Researcher: The target is a type II toxin-antitoxin system death-on-curing family toxin, with this sequence: MAEPVWLREELILYVHRRQILQHGGSLGIRDPGLLEASLARPRQVYAYEPNADMARLAAAYAWAIVRNHPFVDGNKRVALVACRVFLRLNGYDLSASAEDKYRMFMGIASGGVSEDQFTDWIREHLVPASSF

The starting minibinder is: MKTEKQIEIIKKIFRALVLGKDYNEIDFNDPAAPILIEMFFAVLDDPELSEEGRKKLAKKLGLTLEQVNVVMDVAKEQ

Predicted complex (target, then binder):
Amino acid sequence: MAEPVWLREELILYVHRRQILQHGGSLGIRDPGLLEASLARPRQVYAYEPNADMARLAAAYAWAIVRNHPFVDGNKRVALVACRVFLRLNGYDLSASAEDKYRMFMGIASGGVSEDQFTDWIREHLVPASSF
Amino acid sequence: MKTEKQIEIIKKIFRALVLGKDYNEIDFNDPAAPILIEMFFAVLDDPELSEEGRKKLAKKLGLTLEQVNVVMDVAKEQ
């Protein structure tokens, strides 16, 4: 597949601030090295997994952010938004209810949903983005 | 208050965000960047952003409703 548009750290930092201001919690980066690693993970997947598709790359963003916990607060919310923004910048979106999205992201955090299961779920709900 | 020149810059960068083209060229240190990111997320959260929603966004961002509409219509001009 063609190389996707990658998420820039500056955008993700804005997302974090926005999520905290809207939904509460403490602003801040808990671990800058883990933030960098989290945002680099999908590029590594693209480079080393020849069959990686858009769902796999979107899952890599969300999984890494939830599991690495780079922010003080809001990691699940940032992960969901990062996943959606990555897909949207690359012409896709997720067709799933808010309840299903919540359940999946809570499952990632608890360890009840594997990265492969999350990837499959994204693949099953992936749709072309509508025009704005 | 935004000038006509500032609105054209906002339109250009919003197009880059919406279409994904030239995304890597965006200067997130530009004073217009917060306005553009909020507009992008408003549309991401509600792709059929109503007139009422656009009015609220305009007030939040310090823009007129007409300025919001001009920028939002860029996504339809593909």

Modeller: Every structure and outcome here reflects a computed view of the interface, not a laboratory measurement.

Researcher: Tell me if E38L+V43F+P47V in the binder compromises binding.

Modeller: Yes, binding is predicted to suffer. Binder E38 forms a hydrogen bond with target Y14 and a salt bridge with target R18, and leucine can make neither. Binder V43 rests against target F132, which P47 only grazes. The variant has no reliable placement, and the blame can't be assigned to one substitution.

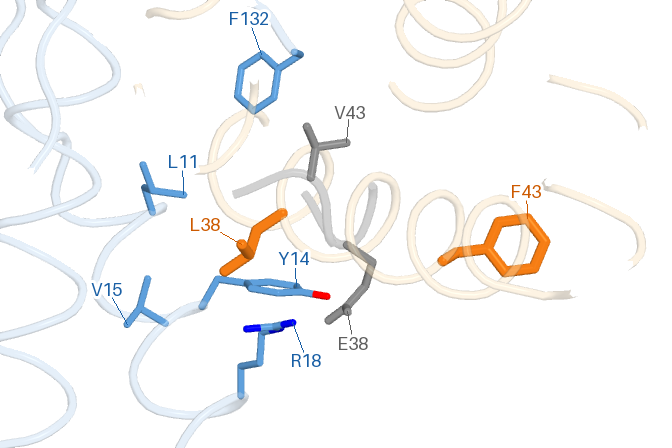
E38L and V43F are overlaid on the earlier pose near target Y14, R18 and F132, with old side chains gray, new ones orange and target residues blue. The close-ups each come from a single predicted structure, whose polar contacts are dashed; the description keeps to bonds found in a majority of the models.

Researcher: True or false: V18M+Y23V+F41D would outperform the current lead.

Modeller: False, it is predicted to fall far short. Binder V18 touches target F132, Y23 lies against target V5, R8, L11 and L89, and F41 against target V15, R18, V81 and V85. The new contacts are uncertain. Aspartate in that largely nonpolar patch is plausibly costly, but this trial doesn't isolate it.

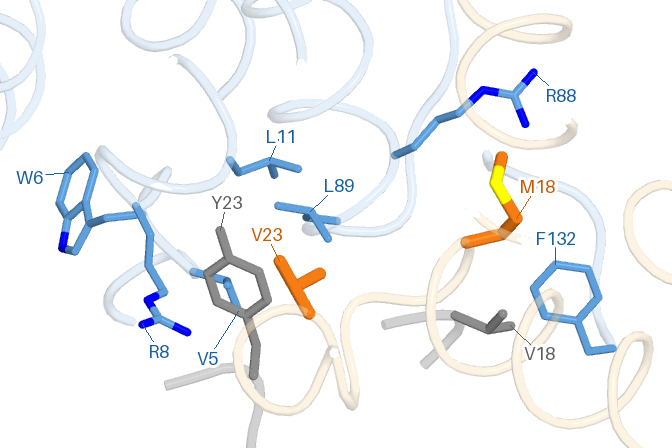
Y23V and V18M are shown with target V5, R8, L11, L89 and F132.

Researcher: Would E38D be a gain or a loss for binding?

Modeller: A predicted loss. Aspartate keeps the charge at this position in the binder's second helix but is one carbon shorter. It may reach target Y14 and R18 less well, although there is no dependable pose to confirm that.

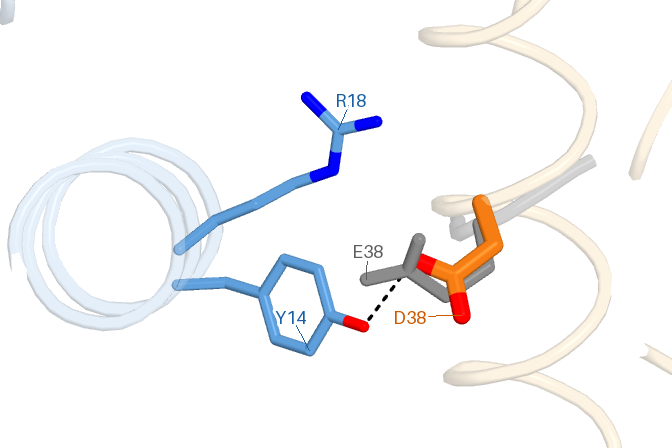
E38D appears beside target Y14 and R18.

Researcher: Assess whether E25P is likely to gain or lose affinity.

Modeller: It is expected to lose a great deal. Binder E25 sits in a loop and only brushes target R8, so its contacts don't explain this. Proline restricts the backbone and might distort the loop, but the variant's placement is unresolved.

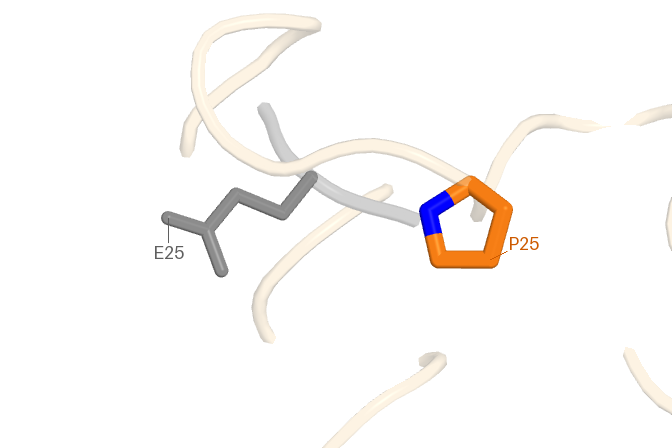
E25P is shown with no target residue close enough to draw.

Researcher: I'm worried E38N might wreck binding. Should I be?

Modeller: Yes, binding is predicted to worsen. Asparagine is shorter than glutamate and neutral, so it cannot keep the salt bridge to target R18. Its contacts are uncertain, but lost reach would fit the aspartate result too.

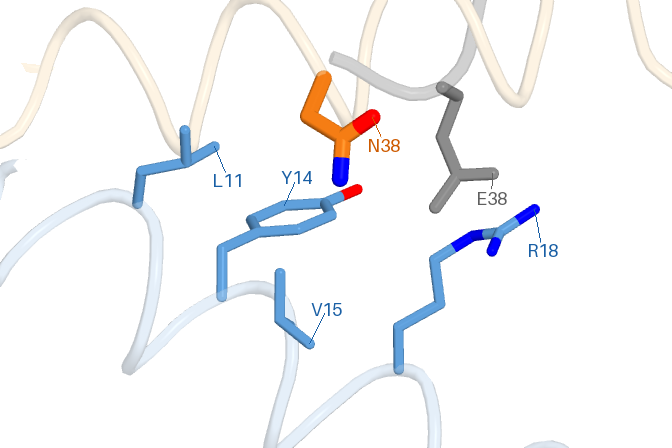
E38N is overlaid on the earlier pose near target Y14 and R18.

Researcher: Tell me if F28T compromises binding.

Modeller: Yes, severely, according to the prediction. Binder F28 extends from a loop onto target R8, E10 and L11. The variant isn't placed convincingly, and I infer that a small polar side chain cannot cover the surface the ring does.

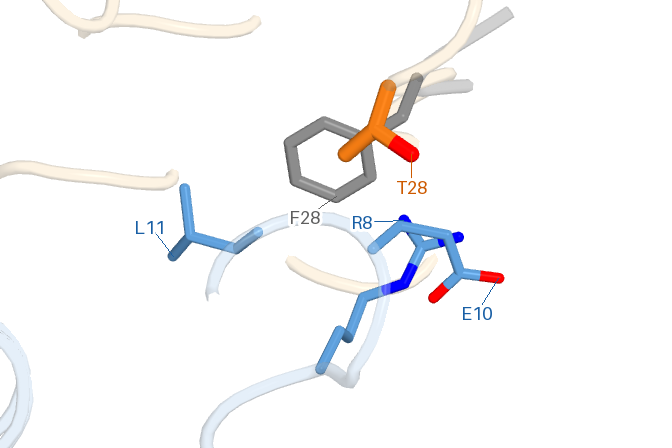
F28T is shown with target R8, E10 and L11.

Researcher: True or false: Y23R would outperform the current lead.

Modeller: False, its predicted binding is much weaker. In the binder's loop, Y23 covers target V5, L11 and L89 and hydrogen-bonds to the backbone of target R8. No trustworthy pose emerges for arginine, whose positive charge may be unwelcome on nonpolar surface beside another arginine.

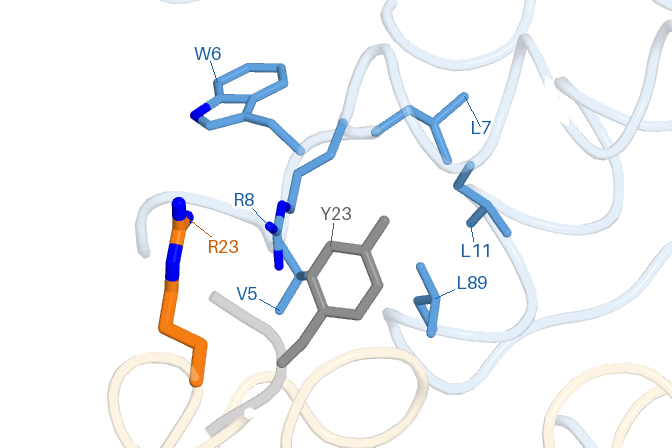
Y23R is overlaid on the earlier pose among target V5, R8, L11 and L89.

Researcher: Would Y23T be a gain or a loss?

Modeller: Neither, as predicted binding is about the same, and the current lead keeps tyrosine. Binder T23 gives up the ring's packing against target V5, R8 and L11, but touches target L89 and hydrogen-bonds to R8 through its own backbone. A ring therefore seems dispensable here.

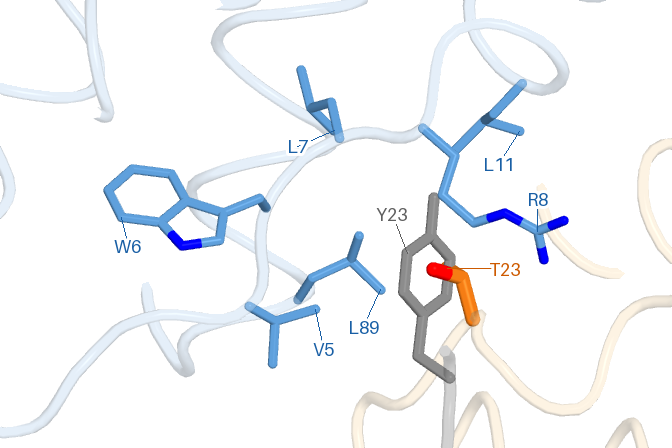
Y23T appears with target V5, R8, L11 and L89.

Researcher: Assess whether Y23R+P34W+A75K is likely to gain or lose affinity.

Modeller: It is expected to lose affinity. Besides replacing the tyrosine, it enlarges binder P34, which skims target Y14, and puts a charge at binder A75, which meets target F132. The loss is milder than with Y23R alone, so the added pair may compensate partly, but without a reliable pose I can't say how.

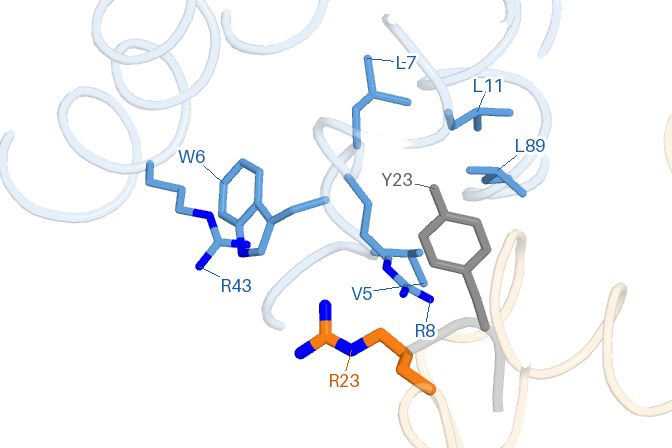
Y23R is overlaid on the earlier pose near target V5, R8, L11, R43 and L89.

Researcher: Should I worry that I26L+F40L+A75L might wreck binding?

Modeller: Yes, it is predicted to weaken it. The backbone of binder I26 hydrogen-bonds to target R8, F40 lies against target V85, R88 and F132, and A75 also meets F132. All stay nonpolar, which suggests a problem of shape, though the new contacts and the responsible substitution are unknown.

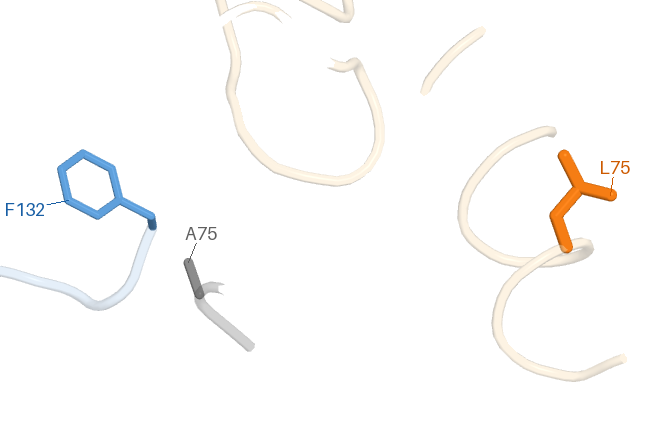
A75L is overlaid on the earlier pose beside target F132.

Researcher: Tell me if F41Y compromises binding.

Modeller: Yes, modelled binding is weaker. Binder F41, in the second helix, fits against target V15, R18, V81 and V85. Tyrosine's added hydroxyl may crowd that patch or lack a hydrogen-bond partner, but its placement is too uncertain to tell.

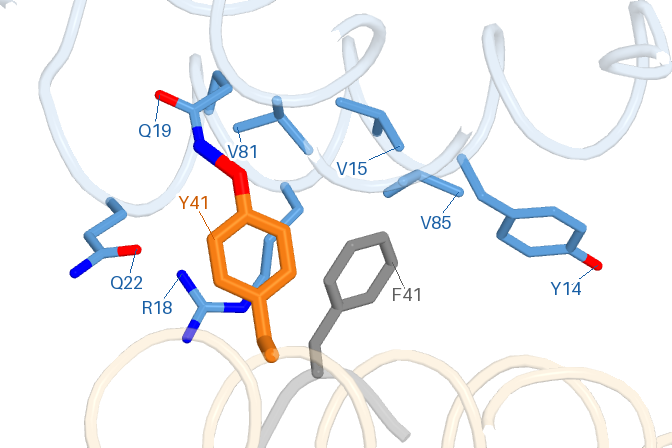
F41Y is shown with target V15, R18, V81 and V85.

Researcher: True or false: F28D+L44E+K76E would outperform the current lead.

Modeller: False, it is predicted to bind far less well. It removes the binder's F28 ring and the L44 side chain that lies along target R84 and R88, while binder K76 hardly reaches target F132. No clear pose results. Acids near arginines might look attractive, but they probably cannot replace the lost packing.

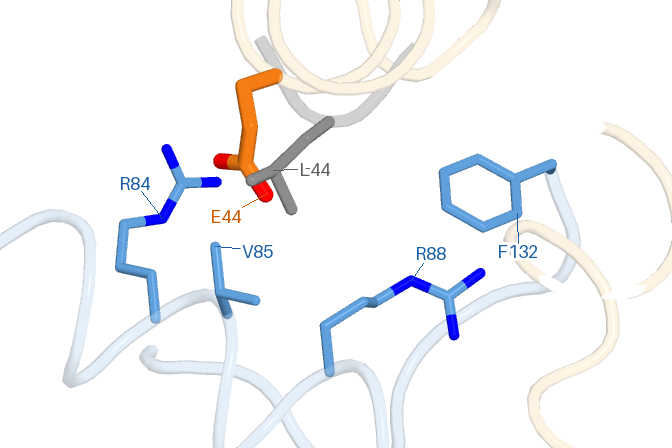
L44E is overlaid on the earlier pose near target R84, V85, R88 and F132.

Researcher: Would L44V be a gain or a loss?

Modeller: A computed loss. Binder L44 leans on target R84 and R88, and its backbone hydrogen-bonds to R84. Valine is shorter and less suited to a helix. Either could matter, and its contacts are unresolved.

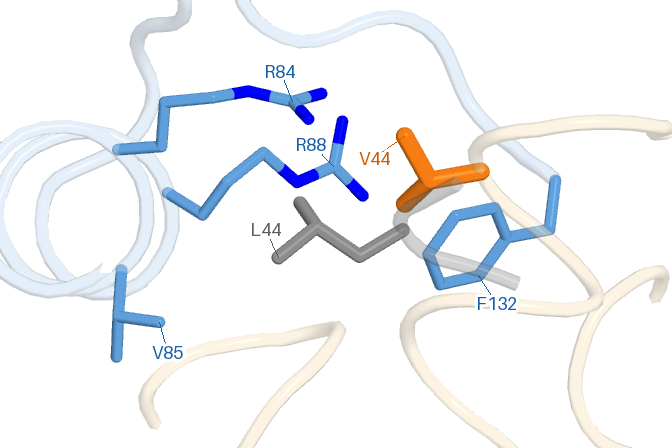
L44V appears with target R84, V85, R88 and F132.

Researcher: Assess whether I37V+F40Y+V43L is likely to gain or lose affinity.

Modeller: It is expected to gain affinity, and it replaces the starting design as the current lead. Along the binder's second helix, V37 still meets target L11 and Y14. Y40 and L43 stay on target F132, though Y40 gives up target V85 and R88.

Elsewhere, binder F28 now reaches target Y14, and binder L44 reaches target F132. Binder E38 loses its hydrogen bond and packing with Y14 and settles against target R18. The benefit may come from this wider repacking, and no single substitution can take the credit.

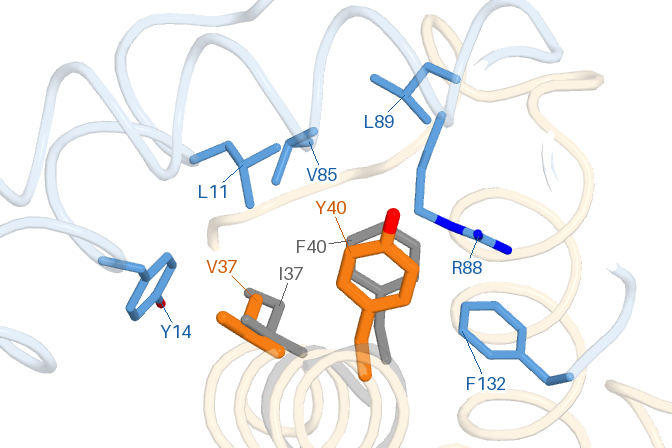
F40Y and I37V are shown with target L11, Y14, V85, R88 and F132.

Researcher: I'm worried F41L might wreck binding. Should I be?

Modeller: No, it is predicted to enhance it, and it joins the current lead. Binder L41 keeps target V15 and R18 but lets go of V81 and V85, and a hydrogen bond from the backbone of binder Y23 to target R8 disappears. Those losses don't explain a gain. Perhaps a smaller nonpolar side chain fits more easily, consistent with tyrosine faring worse.

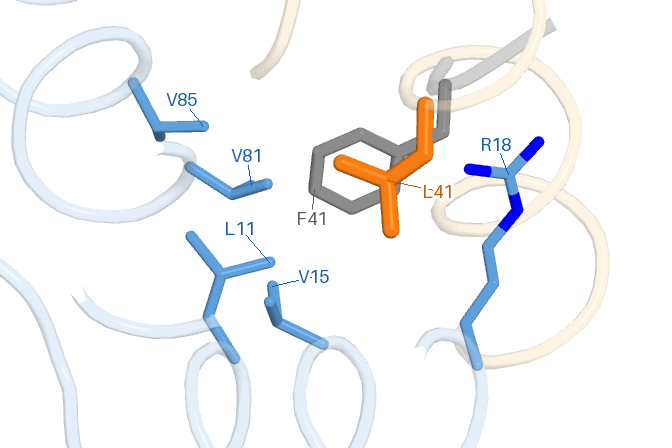
F41L appears with target V15, R18, V81 and V85.

Researcher: Tell me if L36G+E38D+G53E compromises binding.

Modeller: It doesn't. Predicted binding strengthens greatly, and all three enter the current lead. Binder positions 36, in the second helix, and 53, in the third, have no consistent target contact before or after. Binder D38 only grazes target R18, losing the packing and salt bridge, and binder K60 now brings a like charge near R18.

These contacts don't account for the improvement. E38D alone is unfavorable in the starting design, so its companions or the substitutions already adopted presumably matter.

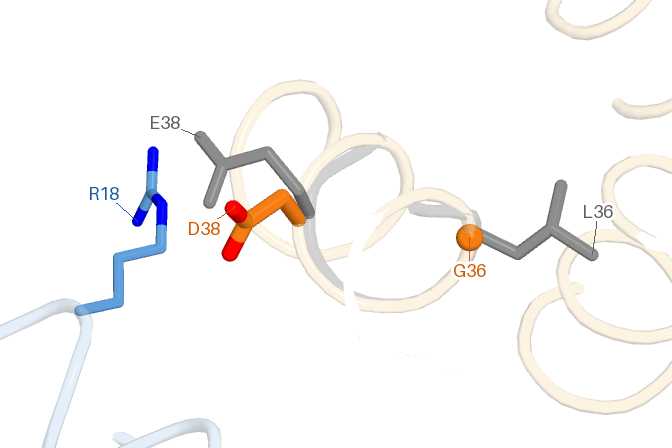
E38D and L36G are shown with target R18.

Researcher: Which design is best overall?

Modeller: The one carrying L36G+I37V+E38D+F40Y+F41L+V43L+G53E, which has a confidently modelled interface and is predicted to bind far better than the start: MKTEKQIEIIKKIFRALVLGKDYNEIDFNDPAAPIGVDMYLALLDDPELSEEERKKLAKKLGLTLEQVNVVMDVAKEQ

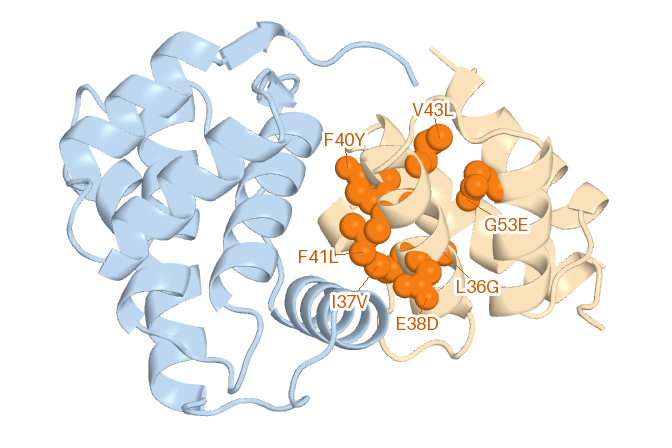
The whole final complex shows the target in pale blue and the binder in pale orange, with side chains that differ from the start as orange spheres.

Researcher: What does this target want from a binder?

Modeller: The predictions favor mostly nonpolar packing from a loop and the second helix. In the binder's loop, they favor aromatic F28 against target R8, E10, L11 and Y14, tyrosine or threonine at 23 beside target L89, and backbone hydrogen bonds to target R8.

In the helix, they favor leucine at 41 against target V15 and R18, and leucine at 44 against target R84 and F132. Binder V37, on target L11 and Y14, and Y40 and L43, on target F132, are supported only as a set. Binder D45 retains a salt bridge to target R18, though no trial varies it.

They disfavor arginine at binder position 23, proline at 25, threonine at 28, tyrosine at 41 and valine at 44. Acids at 28, 41 and 44 also look risky, on evidence from combinations only. Shortening binder E38 is disfavored by itself in the starting design, and favored only with L36G+G53E on the repacked helix.